A surface of mixed charge poses a chemical problem: its acids and lysines are already well solvated, so a binder must repay the cost of displacing that water. The site here intersperses such residues with small nonpolar ones. It belongs to a 2Fe-2S iron-sulfur cluster binding domain-containing protein from Bacillota.

Target: MAKVTFISETEVKQGKSLLKAAGDANIKLKTSCDGKGKCGKCVVKVVSGELTEPTKSEIDILGNKKIKEGYRLACQADVTGDKVVVITKE

Starting antibody Fv: VH: QVQLVQSGAEVKKPGASVKVSCRASGYTFDVYSISWVRQAPGQGLEWMGWIDPEDGKTDYSQKLQGRVTMTTDTSTNTVYMELRTLQSDDTAVYYCARQPGIYYSDFGNDGLKVWGQGTTVTVSS VL: DVVMTQSPLSLPVTLGQPASISCRSSQSLLDSDGFNDLNWFQQGPGQSPRRLIYKASDRSSGVPDRFSGSGSGTDFTLKISRVEAEDVGVYYCMQDLQLPFTFGGGTKVEIK

All structures and outcomes here are computed predictions, and real binding may differ. H: and L: mark the binder's heavy and light chains, target residues have no prefix, and numbering is sequential along each chain.

## Step 1: CDR-H3

H:Tyr104 lies against Lys65 and Lys68, while H:Ser105 touches Glu69 and hydrogen-bonds to Lys68's backbone. Do phenylalanine and aspartate in their respective places improve or worsen predicted binding?

They worsen it, leaving no reliable pose. Aspartate may repel Glu69.

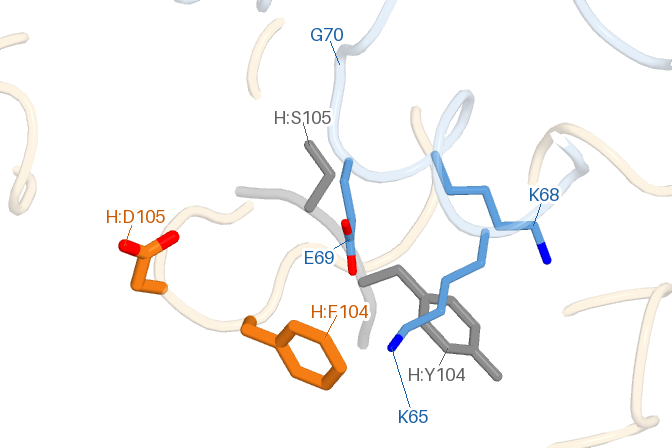
Phenylalanine at H:104 and aspartate at H:105, overlaid on the earlier pose near Lys68 and Glu69, with old side chains gray, new ones orange and target residues blue. Throughout, dashed lines are the polar contacts of just the one model drawn; the description keeps to bonds found in a majority of the models.

## Step 2: CDR-L2

L:Arg59 pairs with Asp82, and L:Ser60 grazes Glu50. Does glutamate in place of L:Arg59, with arginine in place of L:Ser60, raise predicted binding?

No, it lowers it, and the docking becomes uncertain. Glutamate probably turns attraction to Asp82 into repulsion.

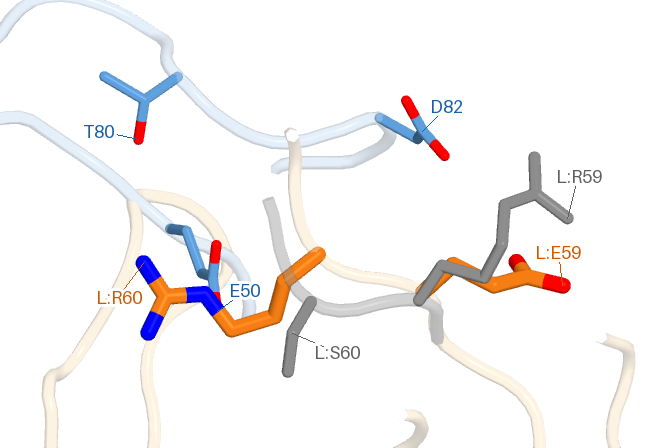
Glutamate at L:59 and arginine at L:60, overlaid on the earlier pose near Glu50 and Asp82.

## Step 3: Light-chain rings

L:Phe35 covers Val47 and Ser48, and framework L:Tyr54 covers Gly49 and Glu50. Does lysine in place of each gain affinity?

No, expected affinity falls, with no dependable pose. Flexible, charged chains probably replace flat packing surfaces poorly.

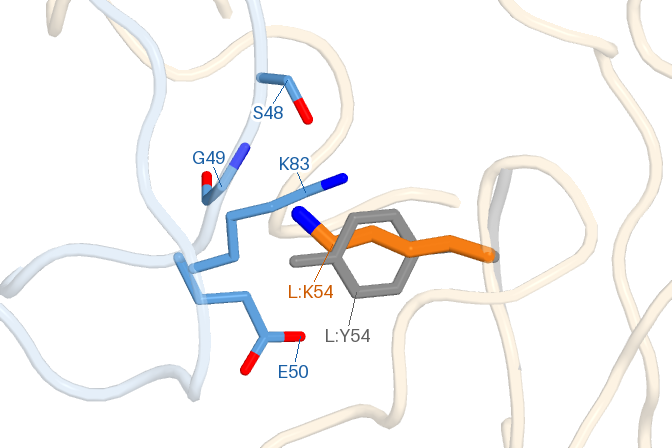
Lysine at L:54, overlaid on the earlier pose near Gly49 and Glu50.

## Step 4: Around Ser48

H:Asn109 hydrogen-bonds to Gly49's backbone and, like L:Phe35, touches Ser48. Does phenylalanine in place of H:Asn109, with asparagine in place of L:Phe35, weaken predicted binding?

Yes, and the binder's placement becomes doubtful. The new ring may crowd the target, while the lost one may leave a gap.

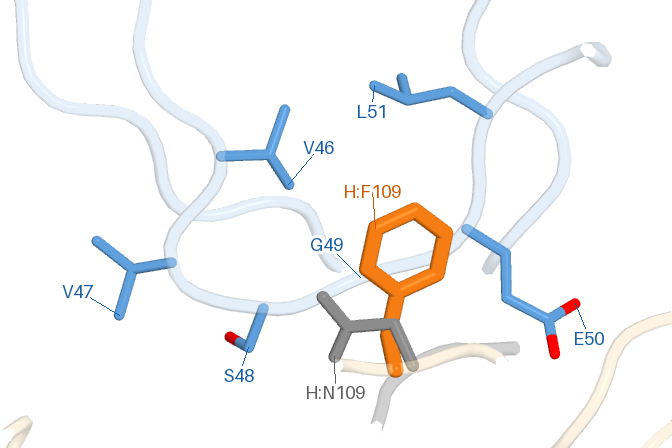
Phenylalanine at H:109 near Ser48 and Gly49.

## Step 5: CDR-H3 glycines

H:Asp106 has no lasting contact, whereas H:Asn109 meets Ser48 and Gly49. Is glycine in place of each favourable?

Yes, predicted binding improves greatly, making this the best design so far. H:Gly109 only brushes Gly49 and Glu50, and H:Phe107 releases Glu69 and Gly70. However, H:Tyr104 gains a hydrogen bond to Val46's backbone, H:Val31 reaches Asn64, and H:Glu54 packs against Lys68. The glycines may let the loop settle better, though neither is tested alone.

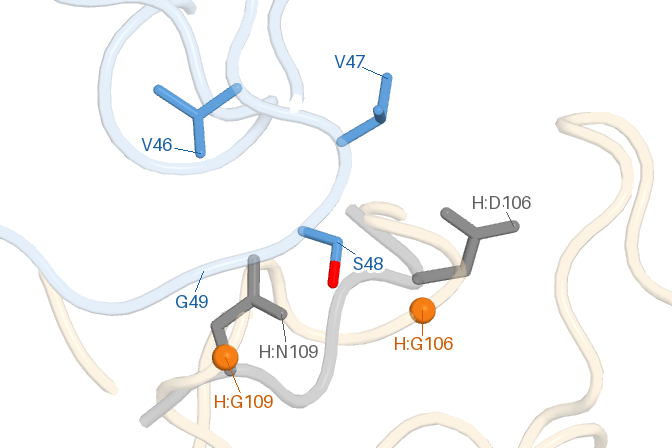
Glycines at H:106 and H:109, with target Val46 through Gly49.

## Step 6: CDR-H3 and CDR-L1

H:Phe107 now lacks steady contact, and L:Asp33 touches Val47. With asparagine and tyrosine in their respective places, is predicted binding better or worse?

It is about the same, so neither is kept. L:Tyr33 meets Val47 and Ile87 and hydrogen-bonds to Lys45, and H:Asp110 engages Ser48 and Gly49. Contacts lost by H:Tyr104 may offset these gains.

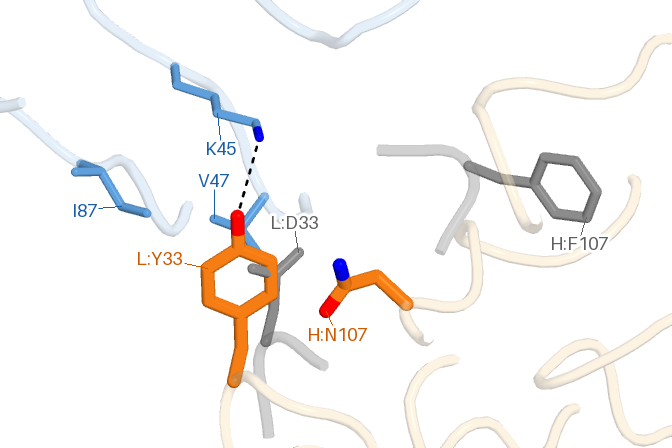
Tyrosine at L:33 and asparagine at H:107, with Lys45, Val47 and Ile87.

## Step 7: Nonpolar contacts

H:Val31 sits among Ile59, Asn64 and Ile67, and L:Phe35 now also reaches Val85. Do phenylalanine in place of H:Val31 and methionine in place of L:Phe35 help or hurt?

They hurt predicted binding badly, and no clear pose emerges. Both remain nonpolar, suggesting that shape matters.

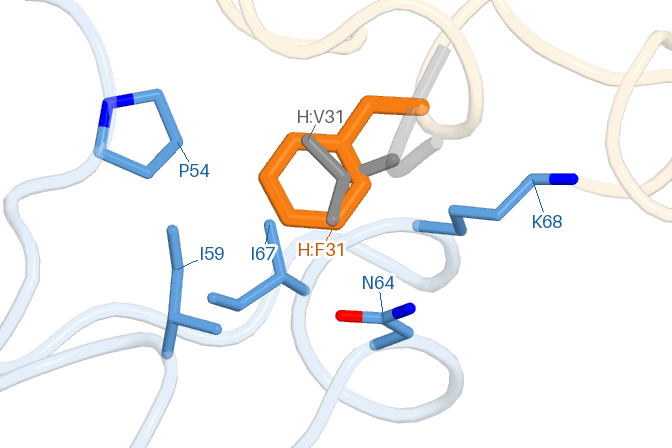
Phenylalanine at H:31 near Ile59, Asn64 and Ile67.

## Step 8: Rings to charges

H:Tyr103 skims Glu69, and L:Phe35 rests on Val47, Ser48 and Val85. Do arginine and aspartate in their respective places raise binding?

No, modelled binding drops sharply, with the arrangement unresolved. Burying aspartate against valines is probably costly.

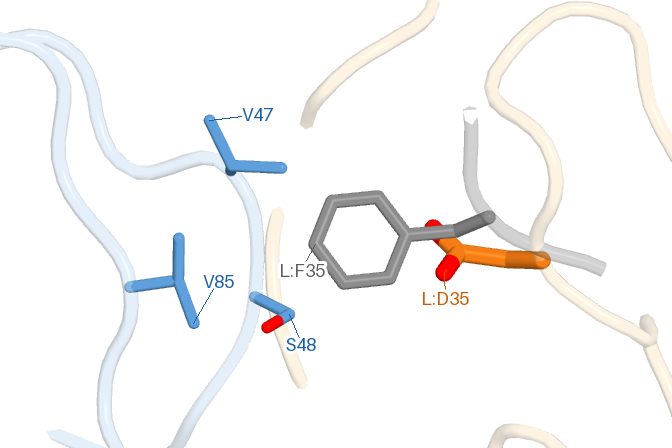
Aspartate at L:35 near Val47, Ser48 and Val85.

## Step 9: Light-chain amides

L:Tyr54 lies over Gly49 and Glu50, and L:Arg59 pairs with Asp82. Do asparagine and glutamine in their respective places gain affinity?

No, predicted affinity is far lower and the pose unreliable. Neutral amides likely replace neither the ring's packing nor the salt bridge.

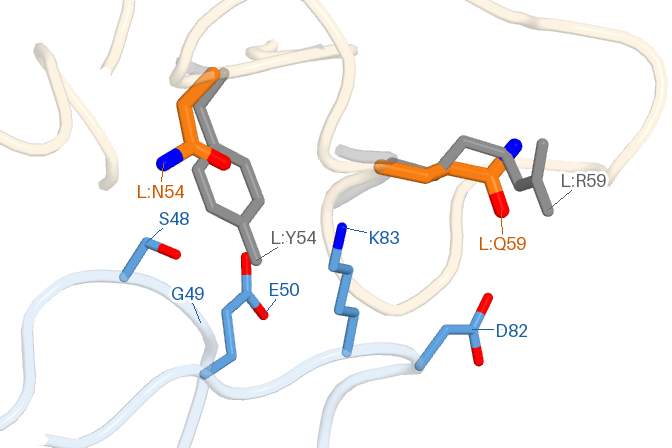
Asparagine at L:54 and glutamine at L:59 near Gly49, Glu50 and Asp82.

## Step 10: CDR-H3 charge

H:Arg98 forms a salt bridge with Glu53, and H:Tyr103 lightly touches Glu69. Do methionine and glutamate in their respective places weaken predicted binding?

Yes, severely, and no convincing complex appears. Removing a cation and adding an anion near target acids probably makes a poor match.

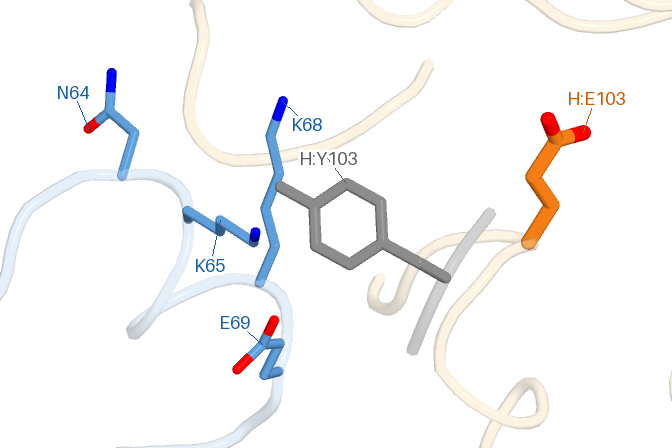
Glutamate at H:103 near Lys65, Lys68 and Glu69.

## Step 11: Light-chain aspartates

L:Asp33 touches Val47, while L:Asp58 bonds to Ser48 and Lys83. Is glutamate in place of L:Asp33, with arginine in place of L:Asp58, favourable?

No, the prediction is strongly unfavourable, with uncertain docking. Arginine probably repels Lys83, the former salt-bridge partner.

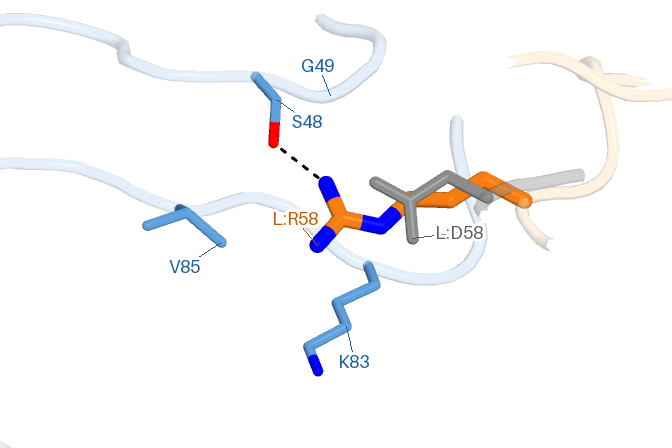
Arginine at L:58 near Ser48 and Lys83.

## Step 12: CDR-H2 and CDR-L2

H:Asp52 pairs with Lys68, and L:Ser60 grazes Glu50. With asparagine and glycine in their respective places, is binding better or worse?

It is predicted to be far worse, without a settled pose. Losing the salt bridge is a plausible cause, though glycine may also loosen CDR-L2.

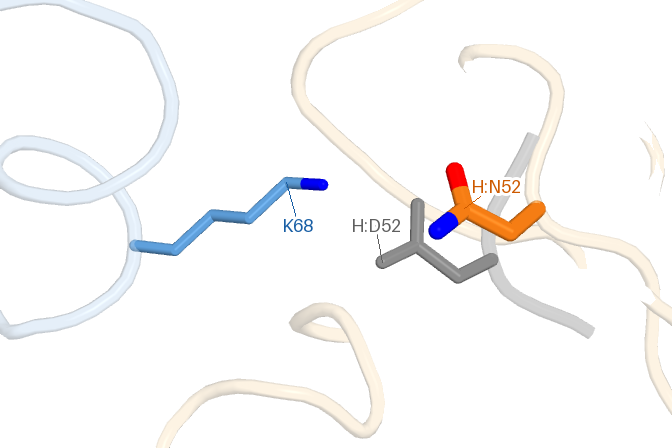
Asparagine at H:52 beside Lys68.

## Step 13: CDR-H1 and framework

H:Asp30 hydrogen-bonds to Asn64, and L:Tyr54 covers Gly49 and Glu50. Do lysine and phenylalanine in their respective places improve or worsen predicted binding?

They worsen it. L:Phe54 preserves the packing, but H:Lys30 merely brushes Asn64 and Lys68, and H:Tyr104 loses contacts. Repulsion from Lys68 or the missing hydroxyl could be responsible.

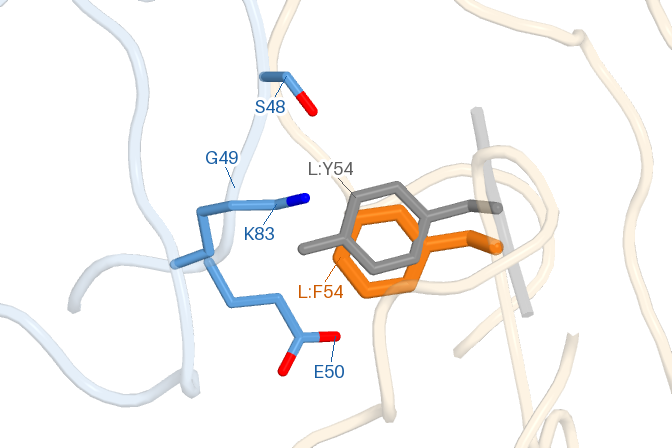
Phenylalanine at L:54 near Gly49 and Glu50.

## Step 14: CDR-H1 and CDR-H2

H:Gly26 has no steady contact, while H:Glu54 engages Asn64 and Lys68. Do arginine and asparagine in their respective places raise binding?

No, computed binding falls. H:Arg26 finds no partner, and H:Asn54 keeps the hydrogen bond to Asn64 but loses Lys68, suggesting that the negative charge matters.

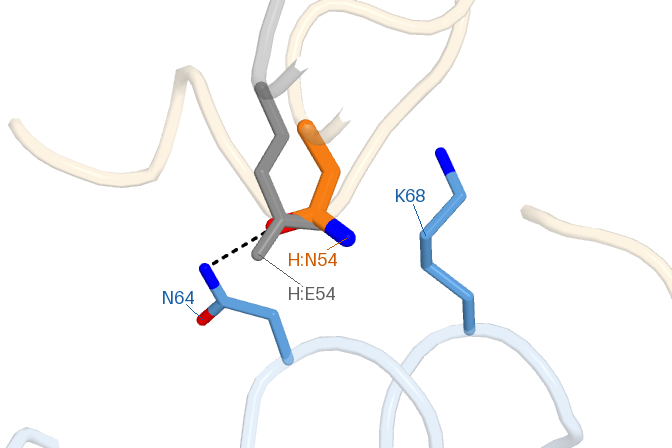
Asparagine at H:54 near Asn64 and Lys68.

## Step 15: Smaller side chains

H:Val31 contacts Ile59, Asn64 and Ile67, and L:Tyr54 contacts Gly49 and Glu50. Do alanine and serine in their respective places gain affinity?

No, expected affinity falls steeply, and the binder cannot be placed reliably. Both mutations probably remove useful packing surface.

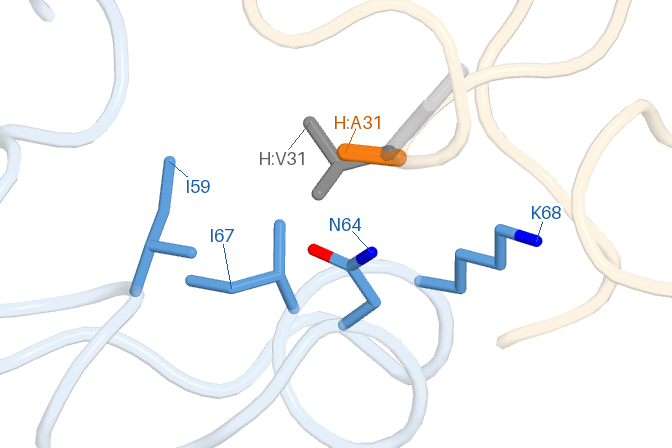
Alanine at H:31 near Ile59, Asn64 and Ile67.

## Step 16: Larger side chains

H:Gly101 makes no lasting contact, and L:Asp33 touches Val47. Does valine in place of H:Gly101, with tyrosine in place of L:Asp33, weaken binding?

No, predicted binding strengthens, and both join the best design so far. H:Val101 rests against Lys68, and L:Tyr33 against Val47 and Ile87. This packing may outweigh contacts lost by H:Val31 and H:Tyr104. The same tyrosine appears in the neutral step 6, but with another partner, so credit remains uncertain.

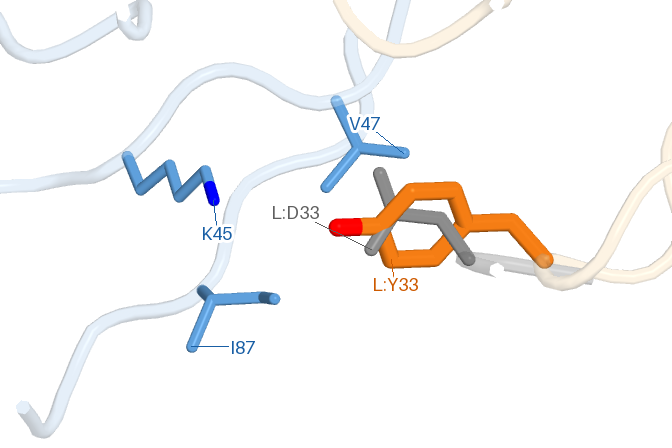
Tyrosine at L:33 near Lys45, Val47 and Ile87.

## Step 17: CDR-H2 and CDR-H3

H:Glu54 bonds to Asn64 and Lys68, while H:Gly109 skims Gly49 and Glu50. Are histidine and asparagine in their respective places favourable?

No, predicted binding declines. The pose shifts, H:His54 touches only Asn64, and H:Asn109 does not recover its original contacts. The lost salt bridge may outweigh new hydrogen bonds from H:Tyr32 and H:Asp110.

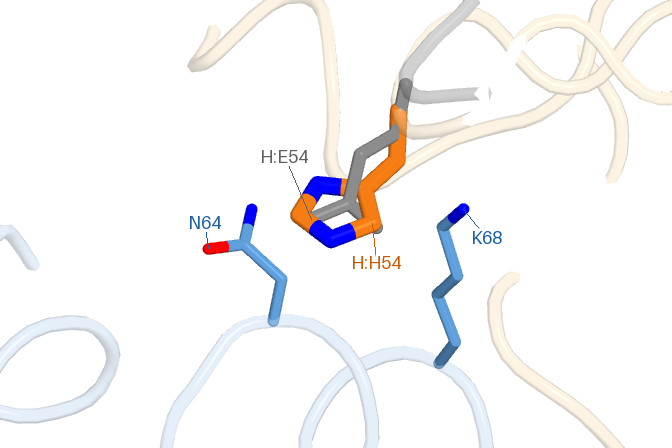
Histidine at H:54 near Asn64 and Lys68.

## Step 18: CDR-H1

H:Asp30 hydrogen-bonds to Asn64, and H:Ser33 lacks steady contact. With glutamate and glycine in their respective places, is predicted binding better or worse?

It is better, and both are kept. H:Glu30 only grazes Asn64 and Lys68, H:Gly33 has no steady partner, and H:Tyr27 now meets Glu53. These contacts do not clearly explain the gain.

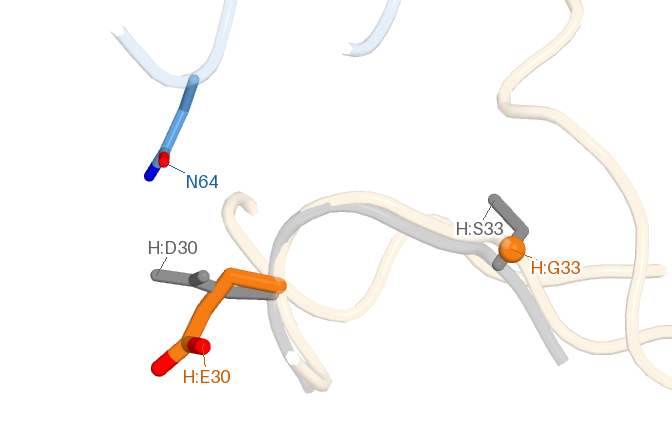
Glutamate at H:30 and glycine at H:33, with Asn64.

## What the predictions favour

The best design overall combines the mutations of steps 5, 16 and 18. It has a confidently modelled interface and is predicted to bind far better than the start.

Final design: VH: QVQLVQSGAEVKKPGASVKVSCRASGYTFEVYGISWVRQAPGQGLEWMGWIDPEDGKTDYSQKLQGRVTMTTDTSTNTVYMELRTLQSDDTAVYYCARQPVIYYSGFGGDGLKVWGQGTTVTVSS VL: DVVMTQSPLSLPVTLGQPASISCRSSQSLLDSYGFNDLNWFQQGPGQSPRRLIYKASDRSSGVPDRFSGSGSGTDFTLKISRVEAEDVGVYYCMQDLQLPFTFGGGTKVEIK

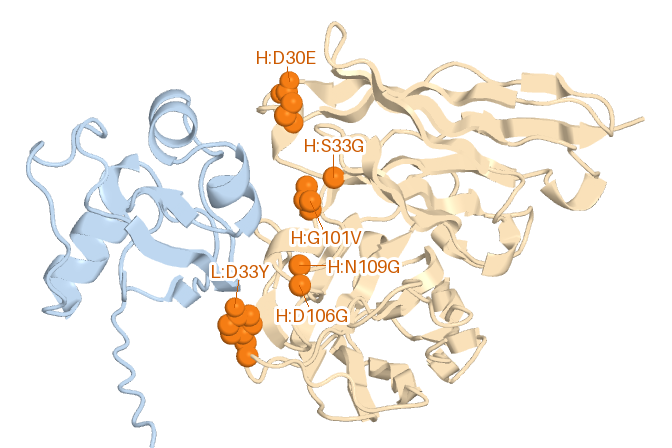
The final complex, with the target pale blue, the binder pale orange and changed side chains as orange spheres.

Because mutations come in pairs, preferences at single positions are inferences. The predictions favour complementary charges: acids at H:52 and H:54 for Lys68 and at L:58 for Lys83, and arginines at H:98 for Glu53 and L:59 for Asp82. H:Lys113 and L:Arg51 pair with Glu50 but are untested.

For packing, they favour rings at L:35 and L:54 along Val47 to Glu50, with valine at H:31 and tyrosine at H:104 against the helix bearing Lys68. Gains accompany glycines at H:106 and H:109, H:Val101 with L:Tyr33, and H:Glu30 with H:Gly33. They argue against neutralising or reversing salt bridges, replacing the light-chain rings with nonaromatic residues, and resizing H:Val31.